# Reading a Binder Interface on a DUF2017 Domain-Containing Protein

The surface in question lies on the helices of the target, a DUF2017 domain-containing protein. At its centre is a greasy strip: F55, L58, T59, A62 and L63. Along one edge runs a loop, S41 to D48, with Y45 and P46 exposed and acidic D47 and D48 beside them. Along another sit the basic residues R66 and R113, and beyond them a second greasy area around L112, L151 and V155.

The binder is a 64-residue, three-helix miniprotein. Helix 1 and helix 3 face the target, helix 2 makes no steady contact with it, and a short tail follows helix 3.

Every structure and ranking here is computed, resting on how favourably a model judges the interface; nothing has been measured.

Target sequence: MTGLVLMTITRIEAAHLADLVSQFATVLSEPDQDPAIERLSPSVYPDDAAASAEFRDLTRSALLERRRMDSAVVLAALNDAGLTTDTADVAHASALEEVVLTLSASDAESWLRTLSAIRLVLATRLGITTEDDLDSEDPRFGIYEWVGYRLDGLVNAINA

Starting binder, the first parent: MKYEKIIKKHKKYNKKPYKKAMKEAKKIAKENGEEDKFPEIAVILMAQYVEDQIIYKLLGLKRN

The two are predicted to dock like this:
């Protein structure tokens, strides 16, 4: 167990992240309502679609539960740092203040899985399949790119 | 049983996650007194480890 993972985030970014993760956790509680959740389950037997479907059916509930637990770890980390304030309540003077989150290796893995899953769900909802799809004026593309930015920062911090 | 059929299939297609899952499932089942649930535990761990492997490969991370 080596290496605490350090993640620097502004207070306003942390508030937006907490909101996004909370929304994701809600989607995980009602997974049949969102086909993007199915994108989280890869095919494990490329030559046997029936066996792949049975594997998914047998494991789907447990995998969703792990994702719910991971998102709870992310929210707890933000809450423990005092960063789950409603975005409407973040004072303008403090919005750009940077806070350093210190994550255990286990917590960093939960963050990695959660951010990766959110990015995939956003890509599915926005129809992003290639780099050309990122040129939209839709503000939700900004959210997608921002999640990617935080994910890259986390990956770099894990590799450090 | 349905889990046992899946375990055999996983051994063929996903050998590394299979080996990890079988070892850890045996440990968990014994620690919890749930030896009768070993096949279910193993299949769930196989799924978790396949997800982890895919995510780490896509992100360029060095973990098993």
């Amino acid at each position: 167990m080596t290496g605490l993972v350090l993640m620097t985030i502004t207070r306003i970014e942390a508030a937006h992240l907490a909101d996004l993760v909370s929304q994701f956790a809600t989607v995980l509680s009602e997974p049949d309502q969102d086909p993007a959740i199915e994108r989280l389950s890869p095919s494990v037997y490329p030559d046997d679609a029936a066996a792949s479907a049975e594997f998914r059916d047998l494991t789907r509930s447990a995998l969703l539960e792990r994702r719910r637990m991971d998102s709870a770890v992310v929210l707890a980390a933000l809450n423990d740092a005092g960063l789950t304030t409603d975005t409407a309540d973040v004072a303008h003077a403090s919005a750009l203040e940077e806070v350093v989150l210190t994550l255990s290796a286990s917590d960093a893995e939960s963050w990695l899985r959660t951010l990766s899953a959110i990015r995939l769900v956003l890509a599915t909802r926005l129809g992003i399949t290639t780099e050309d799809d990122l040129d939209s004026e839709d503000p939700r593309f900004g959210i997608y790119e921002w999640v990617g930015y935080r994910l890259d920062g986390l990956v770099n911090a894990i590799n450090a | 049983m349905k889990y046992e059929k899946i375990i055999k299939k996983h051994k063929k297609y996903n050998k590394k996650p299979y080996k990890k899952a079988m070892k850890e499932a045996k440990k968990i089942a014994k620690e919890n007194g749930e030896e009768d649930k070993f096949p279910e535990i193993a299949v769930i761990l196989m799924a978790q480890y396949v997800e982890d492997q895919i995510i780490y490969k896509l992100l360029g991370l060095k973990r098993n």

## 1. Mutant L61F

Binder residue 61 sits in the tail after helix 3. What happens when leucine gives way to a larger, aromatic phenylalanine?

Result: the predicted effect is neutral, and the parent stays. L61 touches the target's V155; F61 keeps that contact and adds L112 and L151. However, binder K2, far away on helix 1, loses its contact with target L58. More contact at one position need not improve the predicted whole.

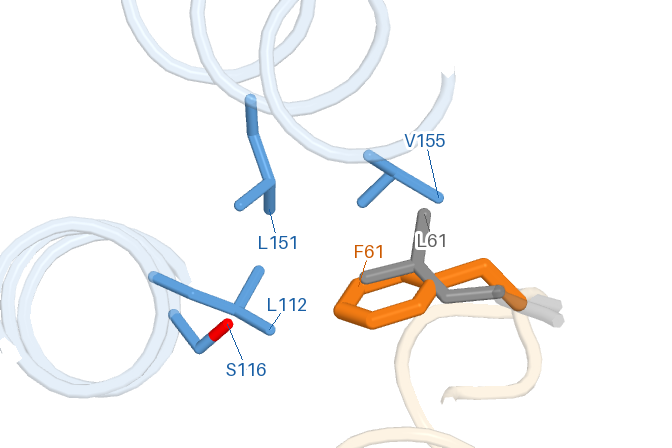
L61F, with the old side chain gray, the new one orange and target residues L112, S116, L151 and V155 blue; the old binder is laid onto the new pose. In every panel, a dashed line is a polar contact in that particular model; the text goes by what most predictions agree on, which may be fewer bonds.

## 2. Mutant L59Y

Residue 59 is near the end of helix 3. Does a tyrosine, aromatic but carrying a hydroxyl, serve better or worse here than leucine?

Result: this mutant outperforms the parent in silico and becomes the new parent. L59 rests against the target's L151 and V155; Y59 keeps both and reaches L112. The tail loses two contacts, L61 with V155 and the R63 salt bridge with E109. The likely reason for the gain is the broader greasy contact of the aromatic ring.

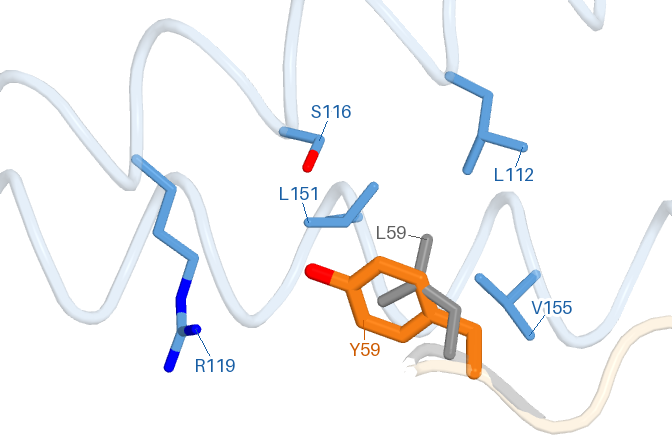
L59Y beside target residues L112, S116, R119, L151 and V155.

## 3. Mutant K2I + H10K + Q48S

Two substitutions fall on helix 1 and one on helix 3. Can the parent, now with Y59, absorb all three?

Result: it ranks far worse, and the parent stays. In the parent, K2 lies against target L58, H10 touches Y45 and F55 and hydrogen-bonds to Y45, and Q48 touches R66 while its backbone hydrogen-bonds to the same arginine. The model finds no reliable placement for the mutant, so there are no new contacts to compare, and the blame cannot be divided.

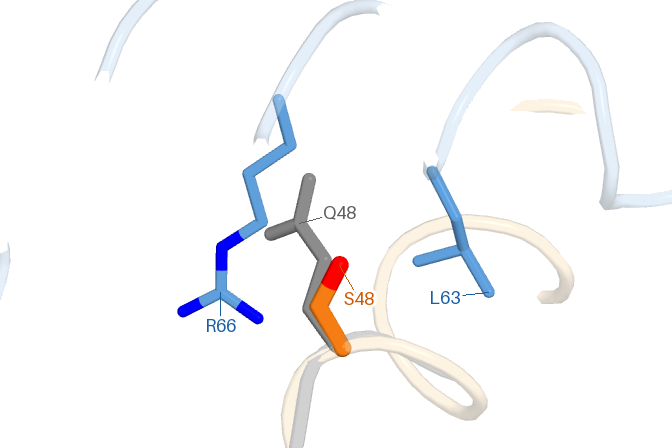
Q48S, one of the three substitutions, with target residues L63 and R66.

## 4. Mutant Y13F + N14S + E51R

Y13 ends helix 1, N14 begins the loop after it, and E51 is on helix 3. What do a lost hydroxyl, a shorter polar side chain and a reversed charge do together?

Result: the predicted effect is strongly negative, and the parent is kept. Y13 touches target Y45, P46 and D47, with a hydrogen bond to D47; the N14 side chain hydrogen-bonds to the backbone of V44; E51 touches P42 and L63 and forms salt bridges with R66 and R67. No dependable pose replaces these. Placing R51 near two target arginines probably invites repulsion, though the trial does not isolate it.

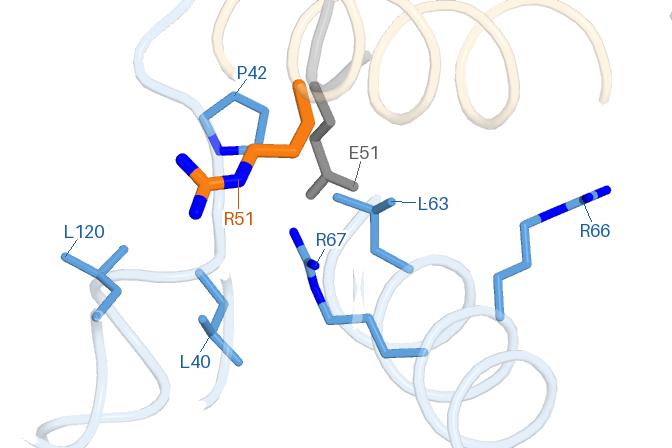
E51R, one of the three substitutions, with target residues L40, P42, L63, R66, R67 and L120.

## 5. Mutant K2L + A47E + D52L

Here greasy leucine replaces a charge at 2 and 52, while a charge replaces small alanine at 47. Does the exchange pay?

Result: the mutant ranks worse than the parent, which remains. L2 keeps target L58 and adds E54. E47 holds on to L63 but loses F55 and T59. L52 gives up salt bridges with R66 and R113 for contacts with E109, L112 and R113. The whole pose shifts, so no single substitution can be blamed; lost charge pairing is one plausible contributor.

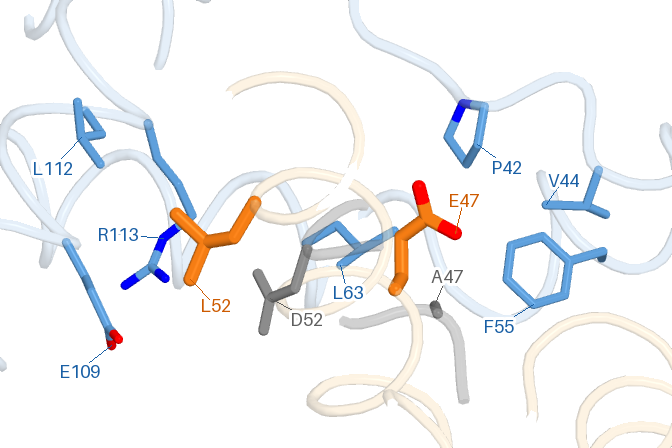
A47E and D52L, with target residues P42, V44, F55, L63, E109, L112 and R113.

## 6. Mutant D52E

Residue 52 is on helix 3. Aspartate and glutamate carry the same charge and differ only in length. Does length matter?

Result: it appears to matter greatly, as this mutant underperforms the parent by a wide margin in silico. The parent is unchanged. D52 forms salt bridges with target R66 and R113; E52 forms neither and sits close to the target's acidic E109. Neighbouring E51 also loses P42, L63 and its salt bridge with R66. Repulsion between like charges is a reasonable inference.

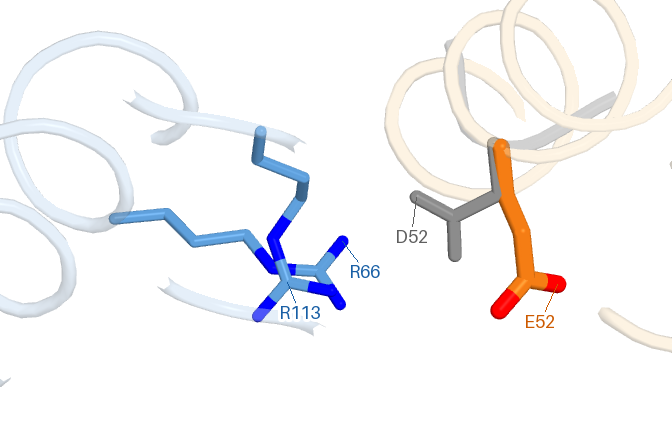
D52E beside target residues R66 and R113.

## 7. Mutant K9Q

K9 is in the middle of helix 1. Is a neutral, polar glutamine an adequate stand-in for lysine?

Result: the predicted effect is negative, so K9 stays in the parent. K9 touches target Y45 and makes a salt bridge with D48. Q9 still touches Y45 but offers D48 only a hydrogen bond. Losing the positive charge opposite an acidic residue probably accounts for the drop.

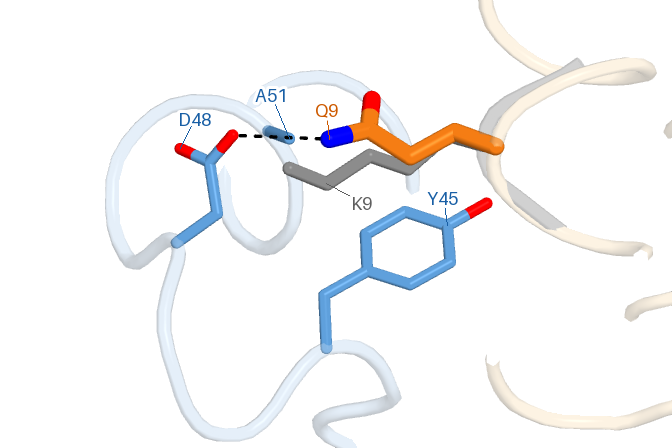
K9Q beside target residues Y45, D48 and A51.

## 8. Mutant Y59I

Return to residue 59, where the parent carries tyrosine. Would a branched, purely greasy isoleucine do as well?

Result: no, it ranks worse, and Y59 is retained. Y59 touches target L112, L151 and V155; I59 keeps only L151 and picks up S116. Elsewhere, D52 loses its salt bridge with R113. The smaller side chain, lacking a ring, likely covers less of this greasy area.

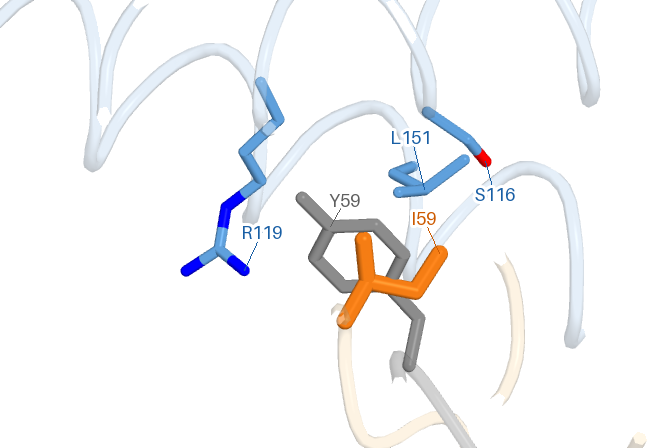
Y59I with target residues S116, R119 and L151, the old binder laid onto the new pose.

## 9. Mutant H10Y + I44D + A47S

One substitution is on helix 1 and two are on helix 3, where both add polarity. How does the interface respond?

Result: the mutant underperforms the parent badly in silico, and the parent stands. Y10 keeps target Y45 and F55 but loses the hydrogen bond to Y45. D44 still touches A62, and its backbone now hydrogen-bonds to R66. S47 keeps F55 and T59, swapping L63 for a hydrogen bond to R66. E51 also loses P42 and L63. Burying polar groups against a greasy strip may cost more than the new hydrogen bonds return, but the three effects are not separated.

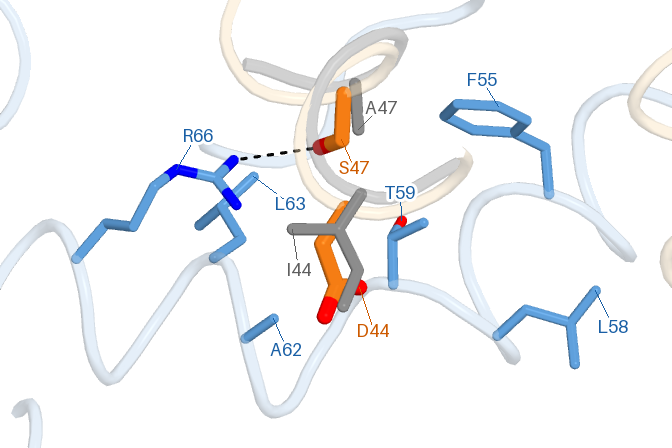
A47S and I44D, with target residues F55, L58, T59, A62, L63 and R66.

## 10. Mutant E24K + Q48F + R63P

E24 is on helix 2, Q48 on helix 3 and R63 in the tail. Only one of the three, Q48, steadily faces the target. What does the set do?

Result: it ranks better and becomes the new parent. F48 keeps R66, including the backbone hydrogen bond, and adds target A62 and L63. Neither residue 24 nor residue 63 has a steady target contact before or after. The greasy ring at 48 is the visible change at the interface, but this trial alone cannot assign it the credit.

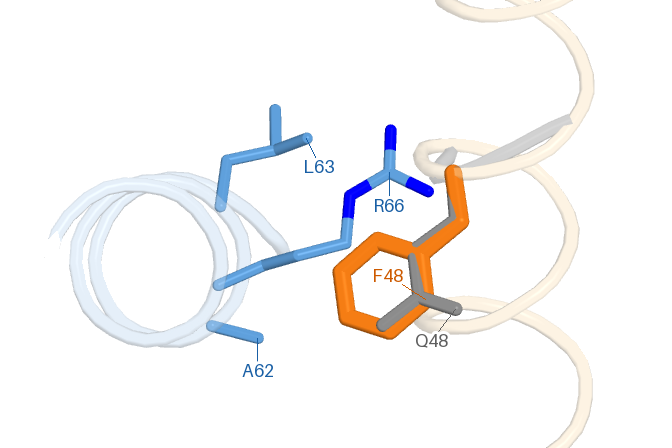
Q48F, one of the three substitutions, with target residues A62, L63 and R66.

## 11. Mutant V43L

V43 is near the start of helix 3. Does one more carbon help it fill the surface?

Result: the predicted effect is negative, and V43 stays. V43 touches target F55; L43 keeps that and adds L58 and T59. The contacts therefore do not explain the drop. The larger side chain may fit less comfortably, but that is only a guess.

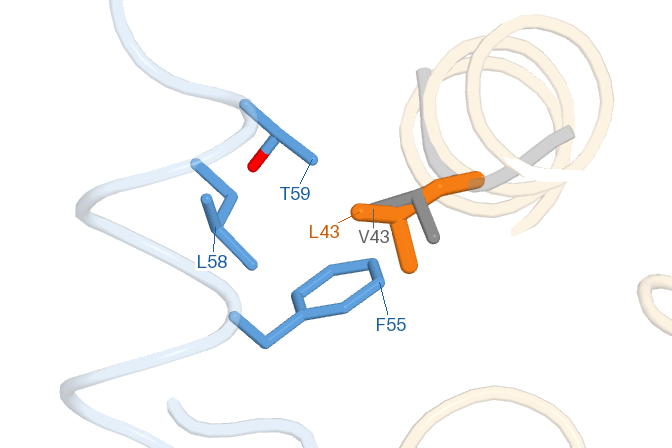
V43L beside target residues F55, L58 and T59.

## 12. Mutant A47V + F48M + I54Q

All three substitutions are on helix 3: a larger residue at 47, a flexible one at 48 and a polar one at 54. Does the helix still hold its place?

Result: it ranks far worse, leaving the parent as it was. In the parent, A47 touches target F55, T59 and L63; F48 touches A62, L63 and R66, with its backbone hydrogen-bonded to R66; I54 touches P42. The model gives no trustworthy pose for the mutant, so which substitution matters most stays open.

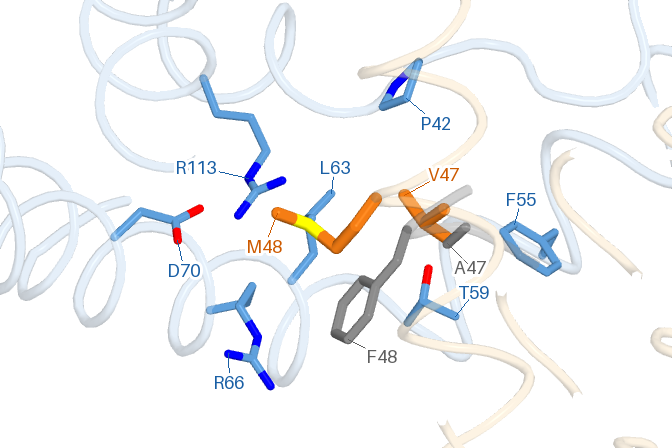
A47V and F48M, with target residues P42, F55, T59, L63, R66, D70 and R113.

## 13. Mutant I6E + Y13K + L61A

Two substitutions add charge to helix 1, and one trims the tail. Can new charges make up for lost greasy surface?

Result: not in this combination, as the predicted effect is strongly negative and the parent remains. I6 touches target E54 and F55; E6 touches F55 and L58 and hydrogen-bonds to Y45. K13 keeps Y45 and gains a salt bridge with D48, but loses P46 and D47. A61 drops L61's contacts with L112, V155 and I158. The pose shifts, and K9 trades its D48 salt bridge for one with E54. Lost greasy contact may contribute, with no way to apportion it.

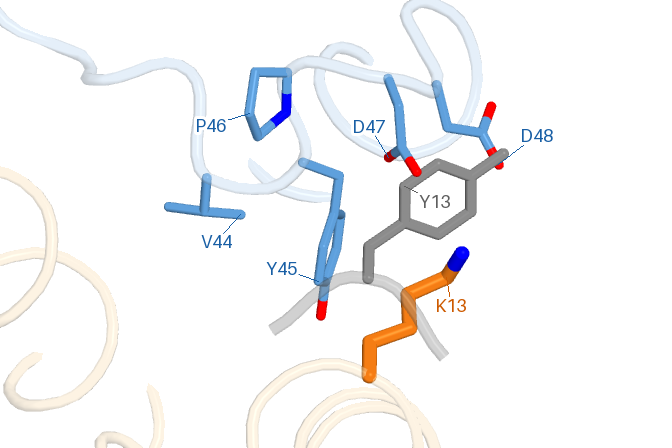
Y13K, one of the three substitutions, with target residues V44, Y45, P46, D47 and D48.

## 14. Mutant V43T

Valine and threonine are close in size, but threonine is more polar. Does residue 43 notice?

Result: hardly, since the mutant ranks level with the parent, which is kept. Both V43 and T43 touch target F55. Elsewhere, Y59 gains L112 and L61 loses V155. Similar size probably makes this an easy exchange.

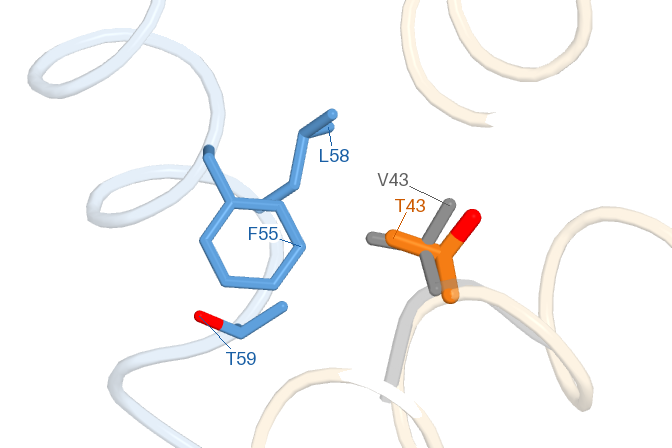
V43T beside target residues F55, L58 and T59.

## 15. Mutant F48A

The parent carries phenylalanine at 48 on helix 3. What if this one side chain is cut back to alanine?

Result: the mutant ranks far worse, and F48 stays. A48 keeps R66 and the backbone hydrogen bond to it, but loses target A62 and L63. E51 also loses its salt bridge with R66, Y56 its contact with L112 and L61 its contact with V155. Because this is a single substitution, it shows that the parent's predicted interface depends on the large greasy side chain at 48.

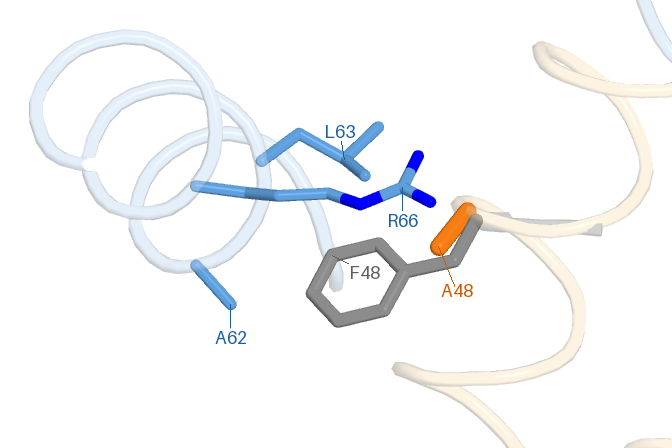
F48A beside target residues A62, L63 and R66.

## 16. Mutant N64A

N64 is the binder's final residue. Does trimming it to alanine change anything?

Result: the predicted effect is neutral, and the parent keeps N64. N64 only grazes target M1 and E109, and A64 only grazes M1. With so little contact to begin with, there is probably little to lose.

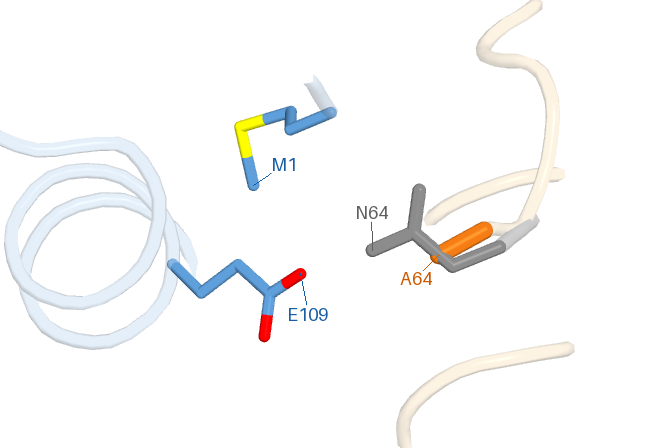
N64A beside target residues M1 and E109.

## 17. Mutant E40K

E40 is at the start of helix 3. Does reversing its charge matter to the target?

Result: the mutant performs on a par with the parent in silico, and the parent stays. Neither E40 nor K40 has a steady target contact, which probably explains the indifference.

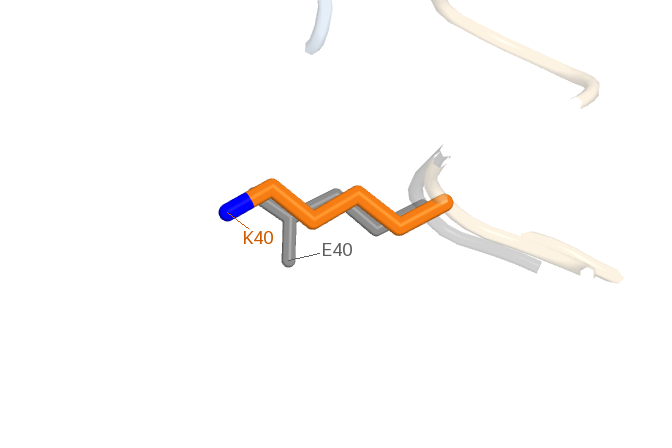
E40K, with no target residue close enough to be drawn.

## 18. Mutant E51Y

E51 is on helix 3. Is it better to keep its negative charge or to offer a large aromatic side chain?

Result: the aromatic is favoured, as this mutant outperforms the parent in silico and takes its place. E51 forms salt bridges with target R66 and R67. Y51 gives these up and instead touches S41, P42, V44, F55 and L63. V50 gains F55, while F48 loses its backbone hydrogen bond to R66. Broad contact with a largely greasy surface probably outweighs the lost charge pairs.

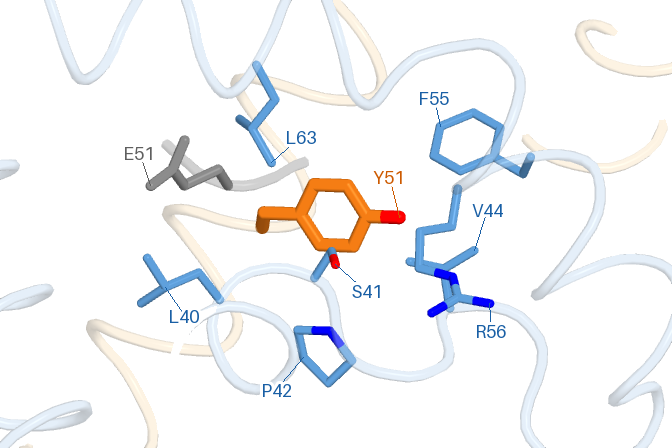
E51Y beside target residues L40, S41, P42, V44, F55, R56 and L63.

## 19. Mutant A47I

A47 is on helix 3, against the greasy strip. Would a larger greasy residue fill the space better?

Result: the predicted effect is strongly negative, and A47 stays. In the parent, A47 touches target F55 and T59. For I47 the model reaches no reliable pose. A plausible reading is that there is too little room here for a bulky side chain.

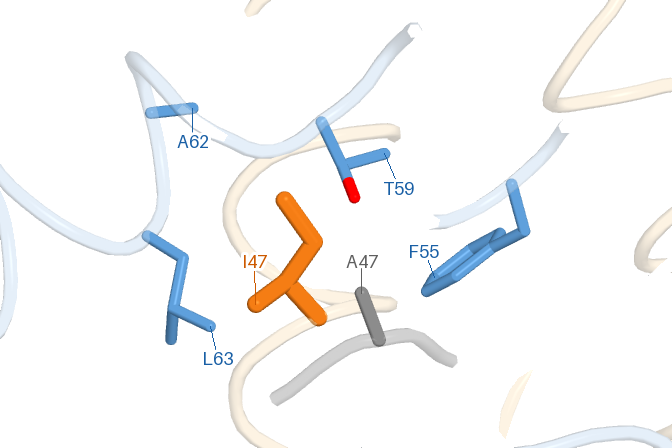
A47I beside target residues F55, T59, A62 and L63.

## The overall best

The best design is the E51Y mutant. It differs from the starting binder by L59Y, E24K, Q48F, R63P and E51Y, and ranks far better than it in silico.

Final binder: MKYEKIIKKHKKYNKKPYKKAMKKAKKIAKENGEEDKFPEIAVILMAFYVYDQIIYKLYGLKPN

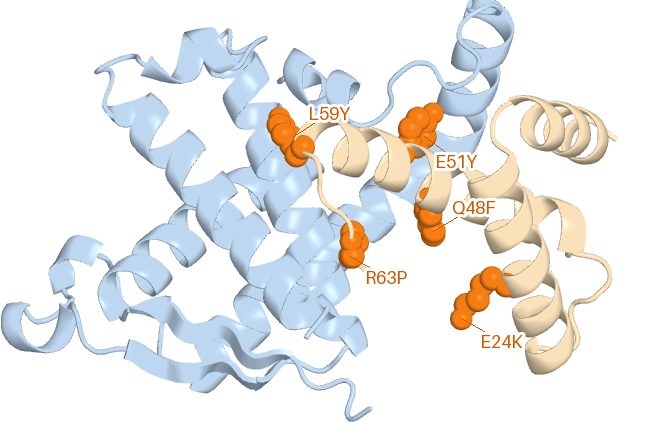
The whole final complex, target pale blue and binder pale orange, with the side chains that differ from the start as orange spheres.

## What this target wants from a binder

The predictions favor a helix that lays greasy and aromatic side chains along the target's F55, T59, A62 and L63. Position 48 wants a large aromatic: phenylalanine arrives in a winning set, and cutting it to alanine alone is very costly. Position 51 favors tyrosine, which reaches from the P42 loop to L63. Position 47 should stay alanine, since isoleucine alone fares far worse and every set that changes it also loses.

Charge needs precision. Position 52 favors aspartate facing R66; glutamate, with the same charge, does far worse. Position 9 favors lysine opposite D48.

Position 59 prefers tyrosine to leucine or isoleucine, though in the final model Y59 has no steady target contact, so its role there is unclear. Position 43 accepts valine or threonine but not leucine.

Some lessons stay tentative. Changes at 2, 6, 10, 13, 14, 44 and 54 were tried only in losing sets, so keeping the original residues is the cautious choice. The separate worth of K24 and P63 is unknown. Positions 40 and 64 tolerate the single changes tried, and offer little to gain. Above all, avoid bulk at 47, a shortened side chain at 48 and a lengthened acid at 52.